# Nanobody substitutions against a Myxococcota DUF2914 protein

The starting design is a nanobody (VHH) that sits against strands and loops of a DUF2914 domain-containing protein from Myxococcota. All structures and outcomes here are computed; none has been measured.

Target sequence: MKSTRWIVMGLCLALSSTAFAEAAKGDVAAEVKAGTGVEKRAVVGEGTTFPAGTTVWVWSRVKGAEGSVKHVWKRDGNPVWTATLRVGSRLWSTQSRRTIPKAGAWEVDVQTADGASIGTIAFTVQ

Starting design: QVQLQESGGGLVQAGGSLRLSCAASGSDLSFGLMGWYRQAPGKQREFVAISDGEATLYAGSVKGRFTISRDNAKNTVYLQMNSLEPEDTAVYYCNVLIDYTEYWGQGTQVTVSA

The predicted pose of the binder on its target:
Amino acid sequence: MKSTRWIVMGLCLALSSTAFAEAAKGDVAAEVKAGTGVEKRAVVGEGTTFPAGTTVWVWSRVKGAEGSVKHVWKRDGNPVWTATLRVGSRLWSTQSRRTIPKAGAWEVDVQTADGASIGTIAFTVQ
Amino acid sequence: QVQLQESGGGLVQAGGSLRLSCAASGSDLSFGLMGWYRQAPGKQREFVAISDGEATLYAGSVKGRFTISRDNAKNTVYLQMNSLEPEDTAVYYCNVLIDYTEYWGQGTQVTVSA
């Protein structure tokens, strides 16, 4: 099933505290969350709307992959930064962060090393 | 130094159940990545189940039949094995990853008779 965040639900403004994407490659997937920190492999201050100037943390739990994944940070649909992150086991949590000084619409796409998207999170900075 | 002690293996008839335990000493497993692997005679060691304390992942061949769980107060991880089949016969190994260091148990034999 494919859905865009504004088409499927009418009220699905991508504002849920947890976002999932269906894996394109069978059993490889990531659970992705955004927040204001990460402690003990869990997101803290979880949300999808943050004030300008916030350091936003994007956390992902990766299943079924090893080696590395990428967090591709997109502002208003445009990739602006890619973090390459170690995946040390078949079940692995990792994160990236960025301080965001201005309002905008953000998405972080979690990709395998070969570029396949395995999960995403959308958030806004206001 | 982390040390792992498995128990609960044995001989069981097909369709039966066993519960494996892996008690750890030397570190707090609350934040550990804990799992089970198995090795049948003449085969390479294969993944069975893994948990980070919140999420789990299972090999396809055991999903729905096996359940990994943990008791952090006892520093122990469990593998509940239901609906056992002869192809589940193997030495089962506990595995723990803490602070980027991987530890293995000595293994416990599970034998499932037809």

Numbering runs sequentially along each chain, without an antibody scheme. Residues are the binder's unless marked as the target's.

L33, I50, D52 and A55 gather around target L91, while L33, L97 and Y100 lie against target W92. The other contacts involve basic residues. D52 forms a salt bridge with target R61, which A55 also touches. F47 and L57 rest on target R90, Y100 on target R86, and F31 on target K40. The backbones of F31 and T56 hydrogen-bond to target R41 and K63, respectively.

Each candidate is made from, and compared with, the best design so far.

## Candidates

1. L33F/D52E ranks far lower than the starting design. Both substitutions enlarge side chains touching target L91, and one lengthens the acid paired with target R61. No reliable pose emerges, so the new contacts are unknown.

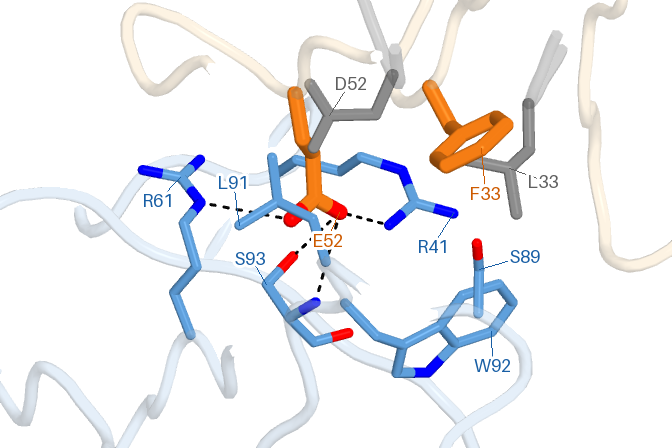
L33F and D52E near target R61, L91 and W92, with old side chains gray, new ones orange and target residues blue. Dashes in these pictures mark polar contacts in a single prediction; the description keeps to bonds found in a majority of the models.

2. L33F alone is expected to be a weaker binder. The CDR1 phenylalanine keeps leucine's contacts with target L91 and W92 and adds target R41, so the contacts do not explain the drop.

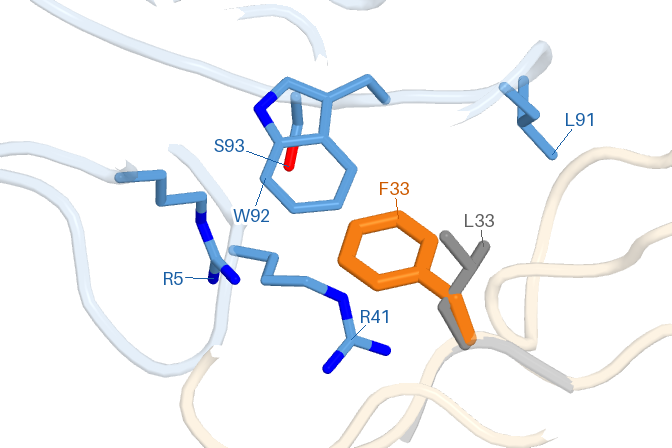
L33F near target R41, L91 and W92, with the old binder laid onto the new pose.

3. With G32W/L33F/D52W/A55D, predicted affinity is far lower. Added bulk and the loss of the D52 salt bridge to target R61 are plausible causes, but the binder cannot be placed with confidence.

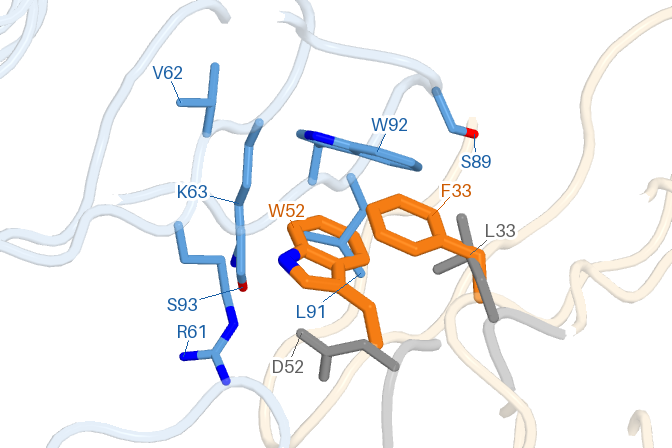
D52W and L33F overlaid on the earlier pose, near target R61, L91 and W92.

4. F31D/S51K/A55M/T56Q ranks far lower. In CDR2, a lysine arrives near a basic surface and a long methionine replaces the alanine against target R61 and L91. Repulsion or crowding could follow, though the pose is too uncertain to tell.

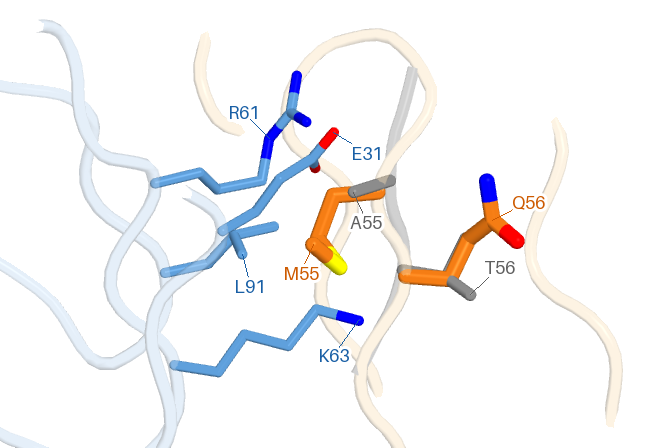
A55M and T56Q overlaid on the earlier pose, near target R61, K63 and L91.

5. S51I/D52E/L57H/Y100D is expected to be a much weaker binder. It alters the partners of target R61 and R90 and removes the ring lying on target R86 and W92. Without a dependable pose, no single cause stands out.

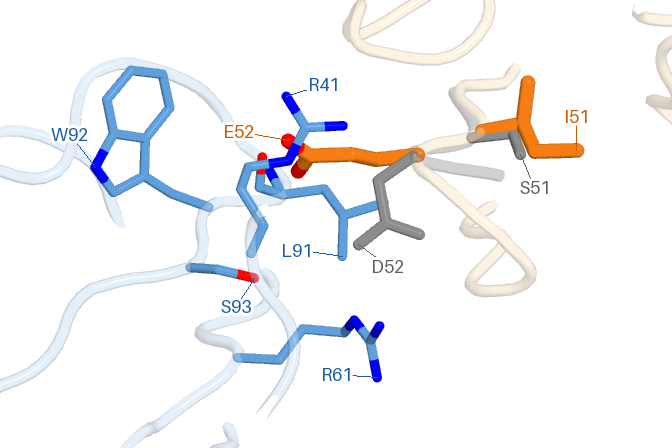
D52E and S51I overlaid on the earlier pose, near target R61 and L91.

6. F31D/L97I ranks higher and becomes the best design so far. D31 only grazes target K40 and R41, where phenylalanine made closer contact, and I97 in CDR3 stays against target W92. An acid may suit that basic loop, but neither substitution is tested alone.

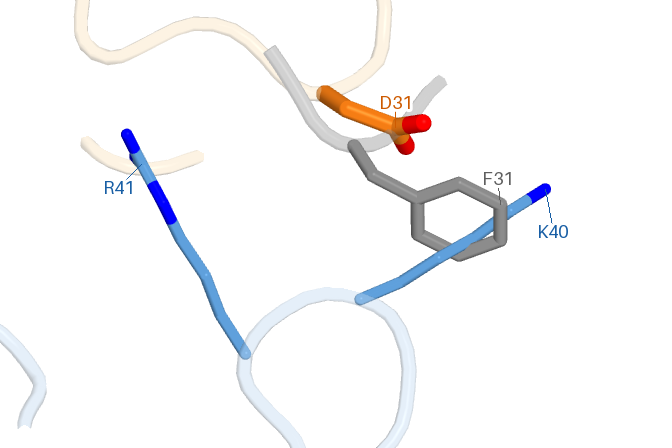
F31D beside target K40 and R41.

7. For D31E/I50A/L57S/Y100W, predicted affinity is lower. S57 trades packing against target R90 for a hydrogen bond to its backbone and contacts with target K63 and L91. A50 and W100 still meet target L91 and W92, respectively, and E31 remains peripheral. The smaller side chains at 50 and 57 may bury less surface.

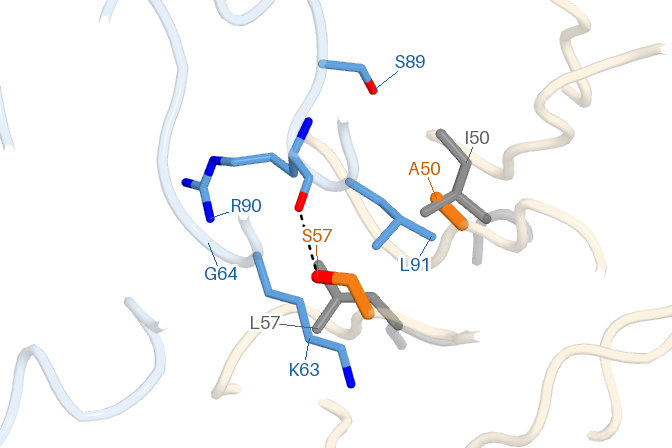
L57S and I50A near target K63, R90 and L91.

8. I50V/D52E/L57F/Y100I ranks far lower. E52 keeps the salt bridge to target R61, adds one to target R41 and hydrogen-bonds to target S93, while F57 spreads over target K63, G64 and R90. V50 stays on target L91, but L33 loses it, and position 100 leaves target W92. The lost packing may outweigh the gains.

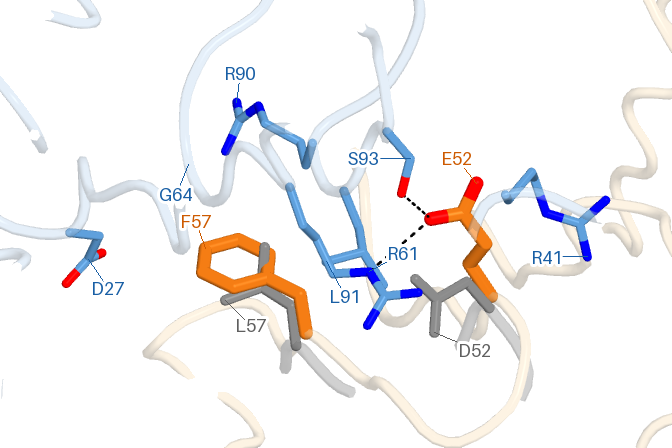
D52E and L57F near target R41, R61, R90 and S93.

9. L33G/S51R/L57N/I97L is expected to be a far weaker binder. Glycine removes the side chain spanning target L91 and W92, and asparagine replaces the leucine on target R90. Less nonpolar contact is a possible reason, although no trustworthy pose confirms it.

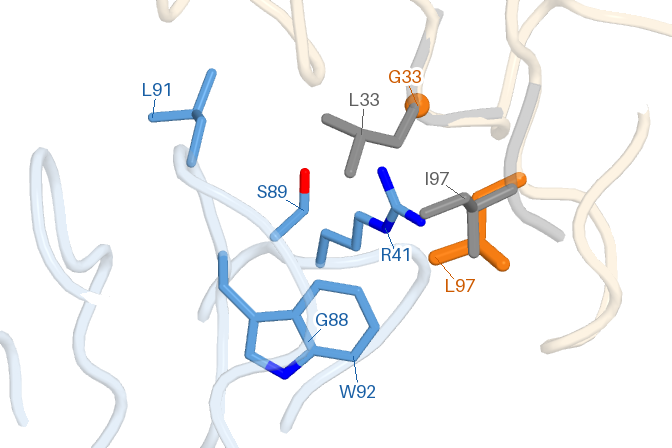
I97L and L33G overlaid on the earlier pose, near target L91 and W92.

10. G32D/I50L leaves predicted affinity about the same and is not kept. D32 gains a salt bridge to target R41, L50 touches target R90 as well as L91, and L57 reaches target K63. These extra contacts bring no evident benefit.

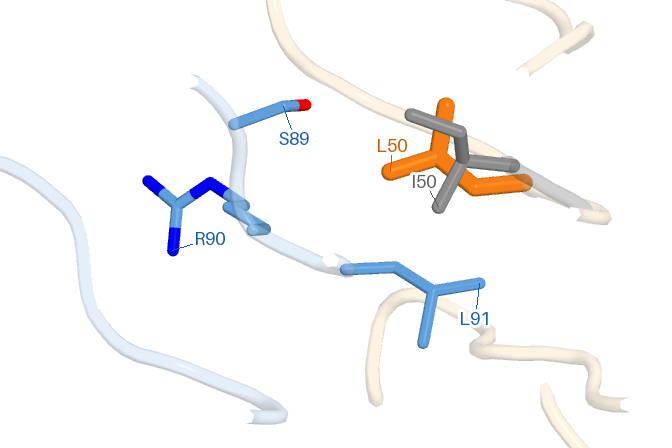
I50L beside target S89, R90 and L91.

11. A55P/L57I ranks far lower. The old residues lie against target R61, L91 and R90, and the new ones cannot be placed reliably. Proline and a β-branched side chain both restrict the backbone, which might disturb the hydrogen bond from neighboring T56 to target K63.

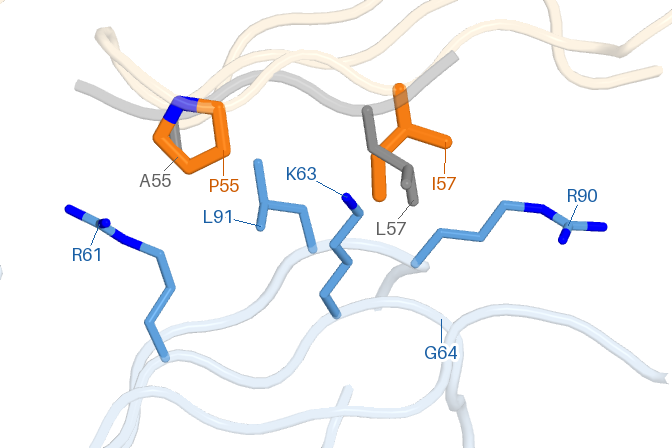
A55P and L57I near target R61, K63, R90 and L91.

12. With D52N alone, predicted affinity is far lower. Asparagine is close to aspartate in size but cannot form the salt bridge to target R61, and no convincing pose remains. This suggests that the charge matters.

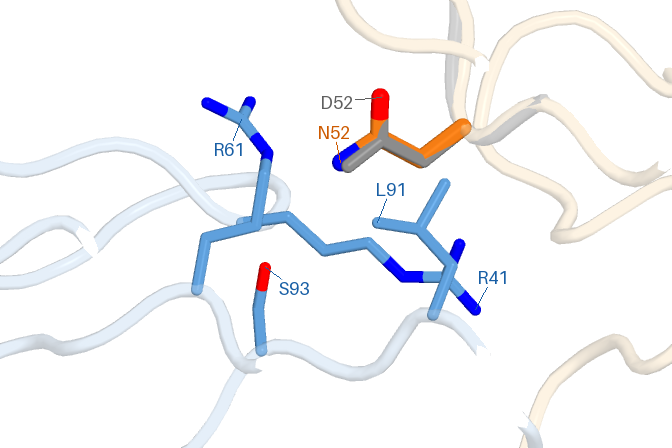
D52N overlaid on the earlier pose, near target R41, R61 and L91.

13. D31Q/L57Q is expected to be a much weaker binder. It removes the acid near target K40 and R41 and makes the side chain on target R90 polar. Either could contribute, and the pose is unresolved.

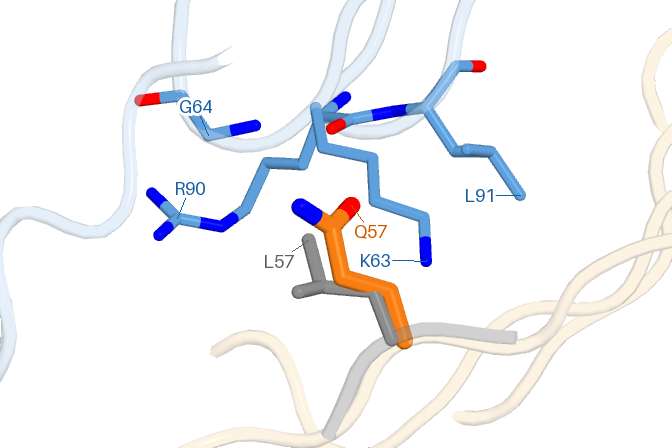
L57Q overlaid on the earlier pose, near target K63 and R90.

14. G32A/E54V/Y100Q/T101Q ranks higher, and all four substitutions carry forward. V54 rests against target R61, which glutamate only brushed. A32 still skims target R41, Q100 gives up target W92 and just reaches target R86, and Q101 has no lasting contact. Valine against the arginine's nonpolar stem may explain the gain, but its effect is not isolated.

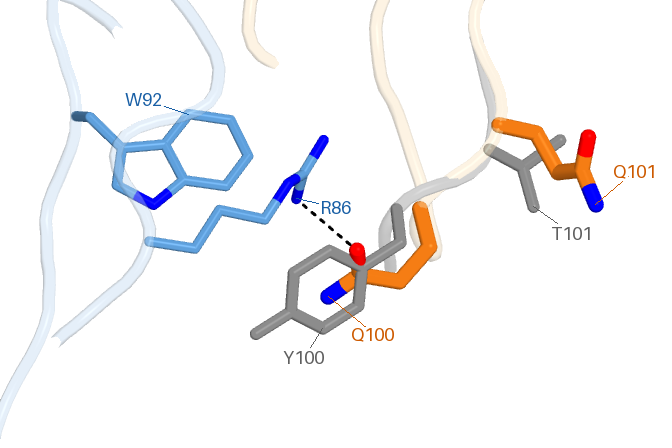
Y100Q and T101Q with target R86 and W92.

15. Predicted affinity is far lower for D31N/L33M/I97T/Q100L. Both side chains on target W92 change, one becoming flexible and the other smaller and polar, and the charge near target R41 goes. The new contacts cannot be assigned.

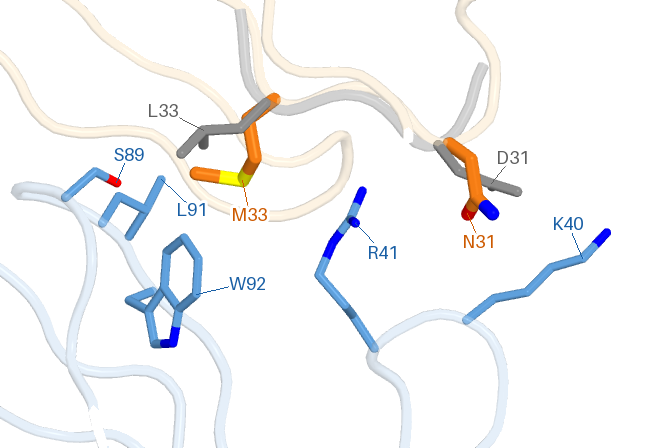
L33M and D31N near target K40, R41, L91 and W92.

16. D52W ranks far lower. A bulky neutral ring replaces the acid that meets target R61 and L91, leaving no credible pose. As with D52N, the missing salt bridge is a likely cause, perhaps compounded by crowding.

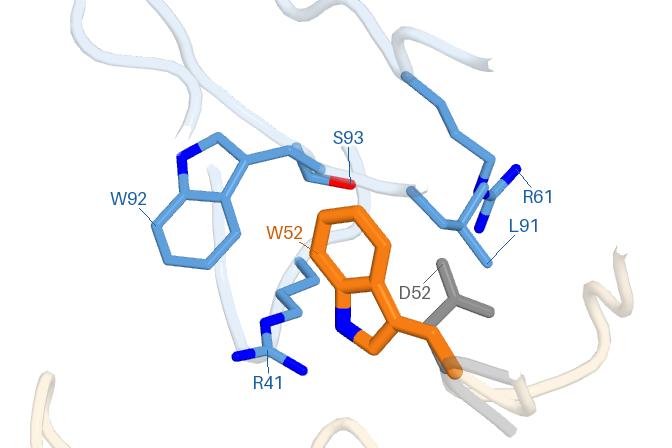
D52W overlaid on the earlier pose, near target R41, R61 and L91.

17. L33Y is expected to be a stronger binder and is kept. Tyrosine retains target L91 and W92, adds target R41 and hydrogen-bonds to the backbone of target S93. Phenylalanine made the same packing contacts yet ranked lower, so the hydroxyl probably matters, although the two were tried in different backgrounds.

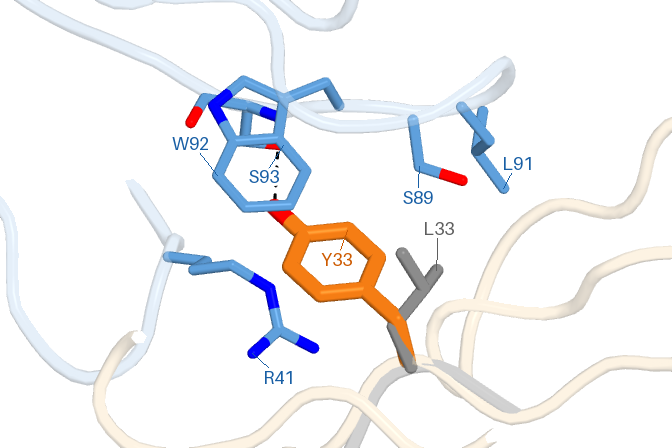
L33Y among target R41, L91, W92 and S93.

18. L57V/D99N/Q101T/E102S ranks about level with the best design so far and is not adopted. V57 keeps leucine's contacts with target K63 and R90 and adds target L91. The three CDR3 positions have no consistent target contact before or after.

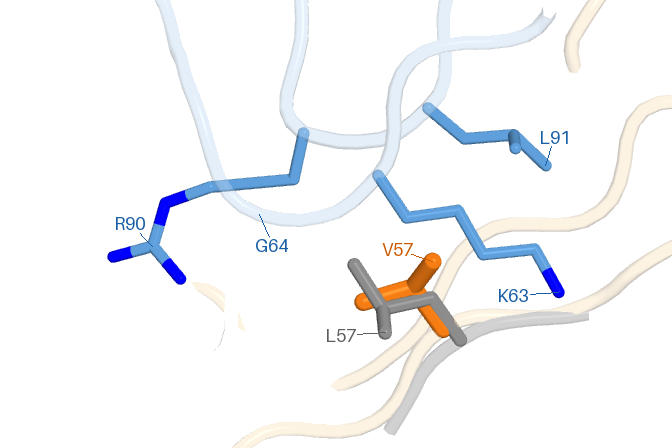
L57V near target K63, R90 and L91.

## Final design

The overall best is candidate 17, which carries F31D/G32A/L33Y/E54V/L97I/Y100Q/T101Q. It ranks far higher than the starting design, and its interface is predicted with confidence.

Final sequence: QVQLQESGGGLVQAGGSLRLSCAASGSDLSDAYMGWYRQAPGKQREFVAISDGVATLYAGSVKGRFTISRDNAKNTVYLQMNSLEPEDTAVYYCNVIIDQQEYWGQGTQVTVSA

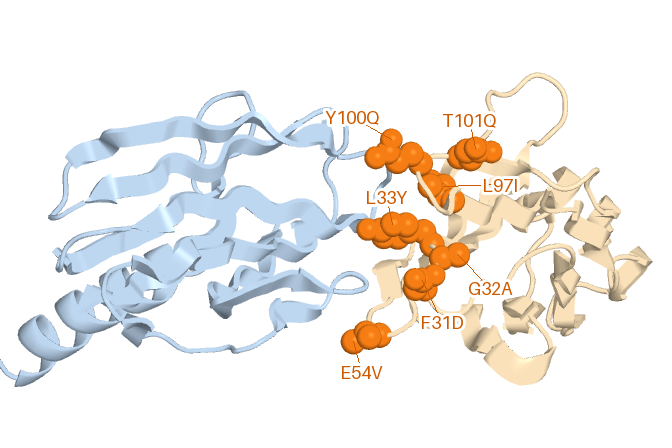
The final complex, with the target pale blue, the binder pale orange and side chains that differ from the start as orange spheres.

## What this target wants

The predictions favor nonpolar cover for target L91 and W92, with acids near the surrounding basic residues. The clearest preferences are aspartate at 52, paired with target R61, and tyrosine at 33, which covers target L91 and W92 and bonds to the backbone of target S93.

The remaining preferences are less certain, because they come from combined substitutions or contacts alone. Aliphatic side chains fit at 50 against target L91, at 54 and 55 against target R61, at 57 against target K63 and R90, and at 97 against target W92. Position 55 stays small, while 57 appears to accept leucine or valine. Framework F47 also rests on target R90. The backbones of D31 and D52 bond to target R41, and that of T56 to target K63. Position 100 need not be aromatic.

The predictions argue against a neutral residue at 52 and phenylalanine at 33. Glutamate at 52, replacements for A55 and polar residues at 57 appear only in lower-ranked candidates, though always alongside other substitutions. Added contacts alone are a poor guide to predicted affinity.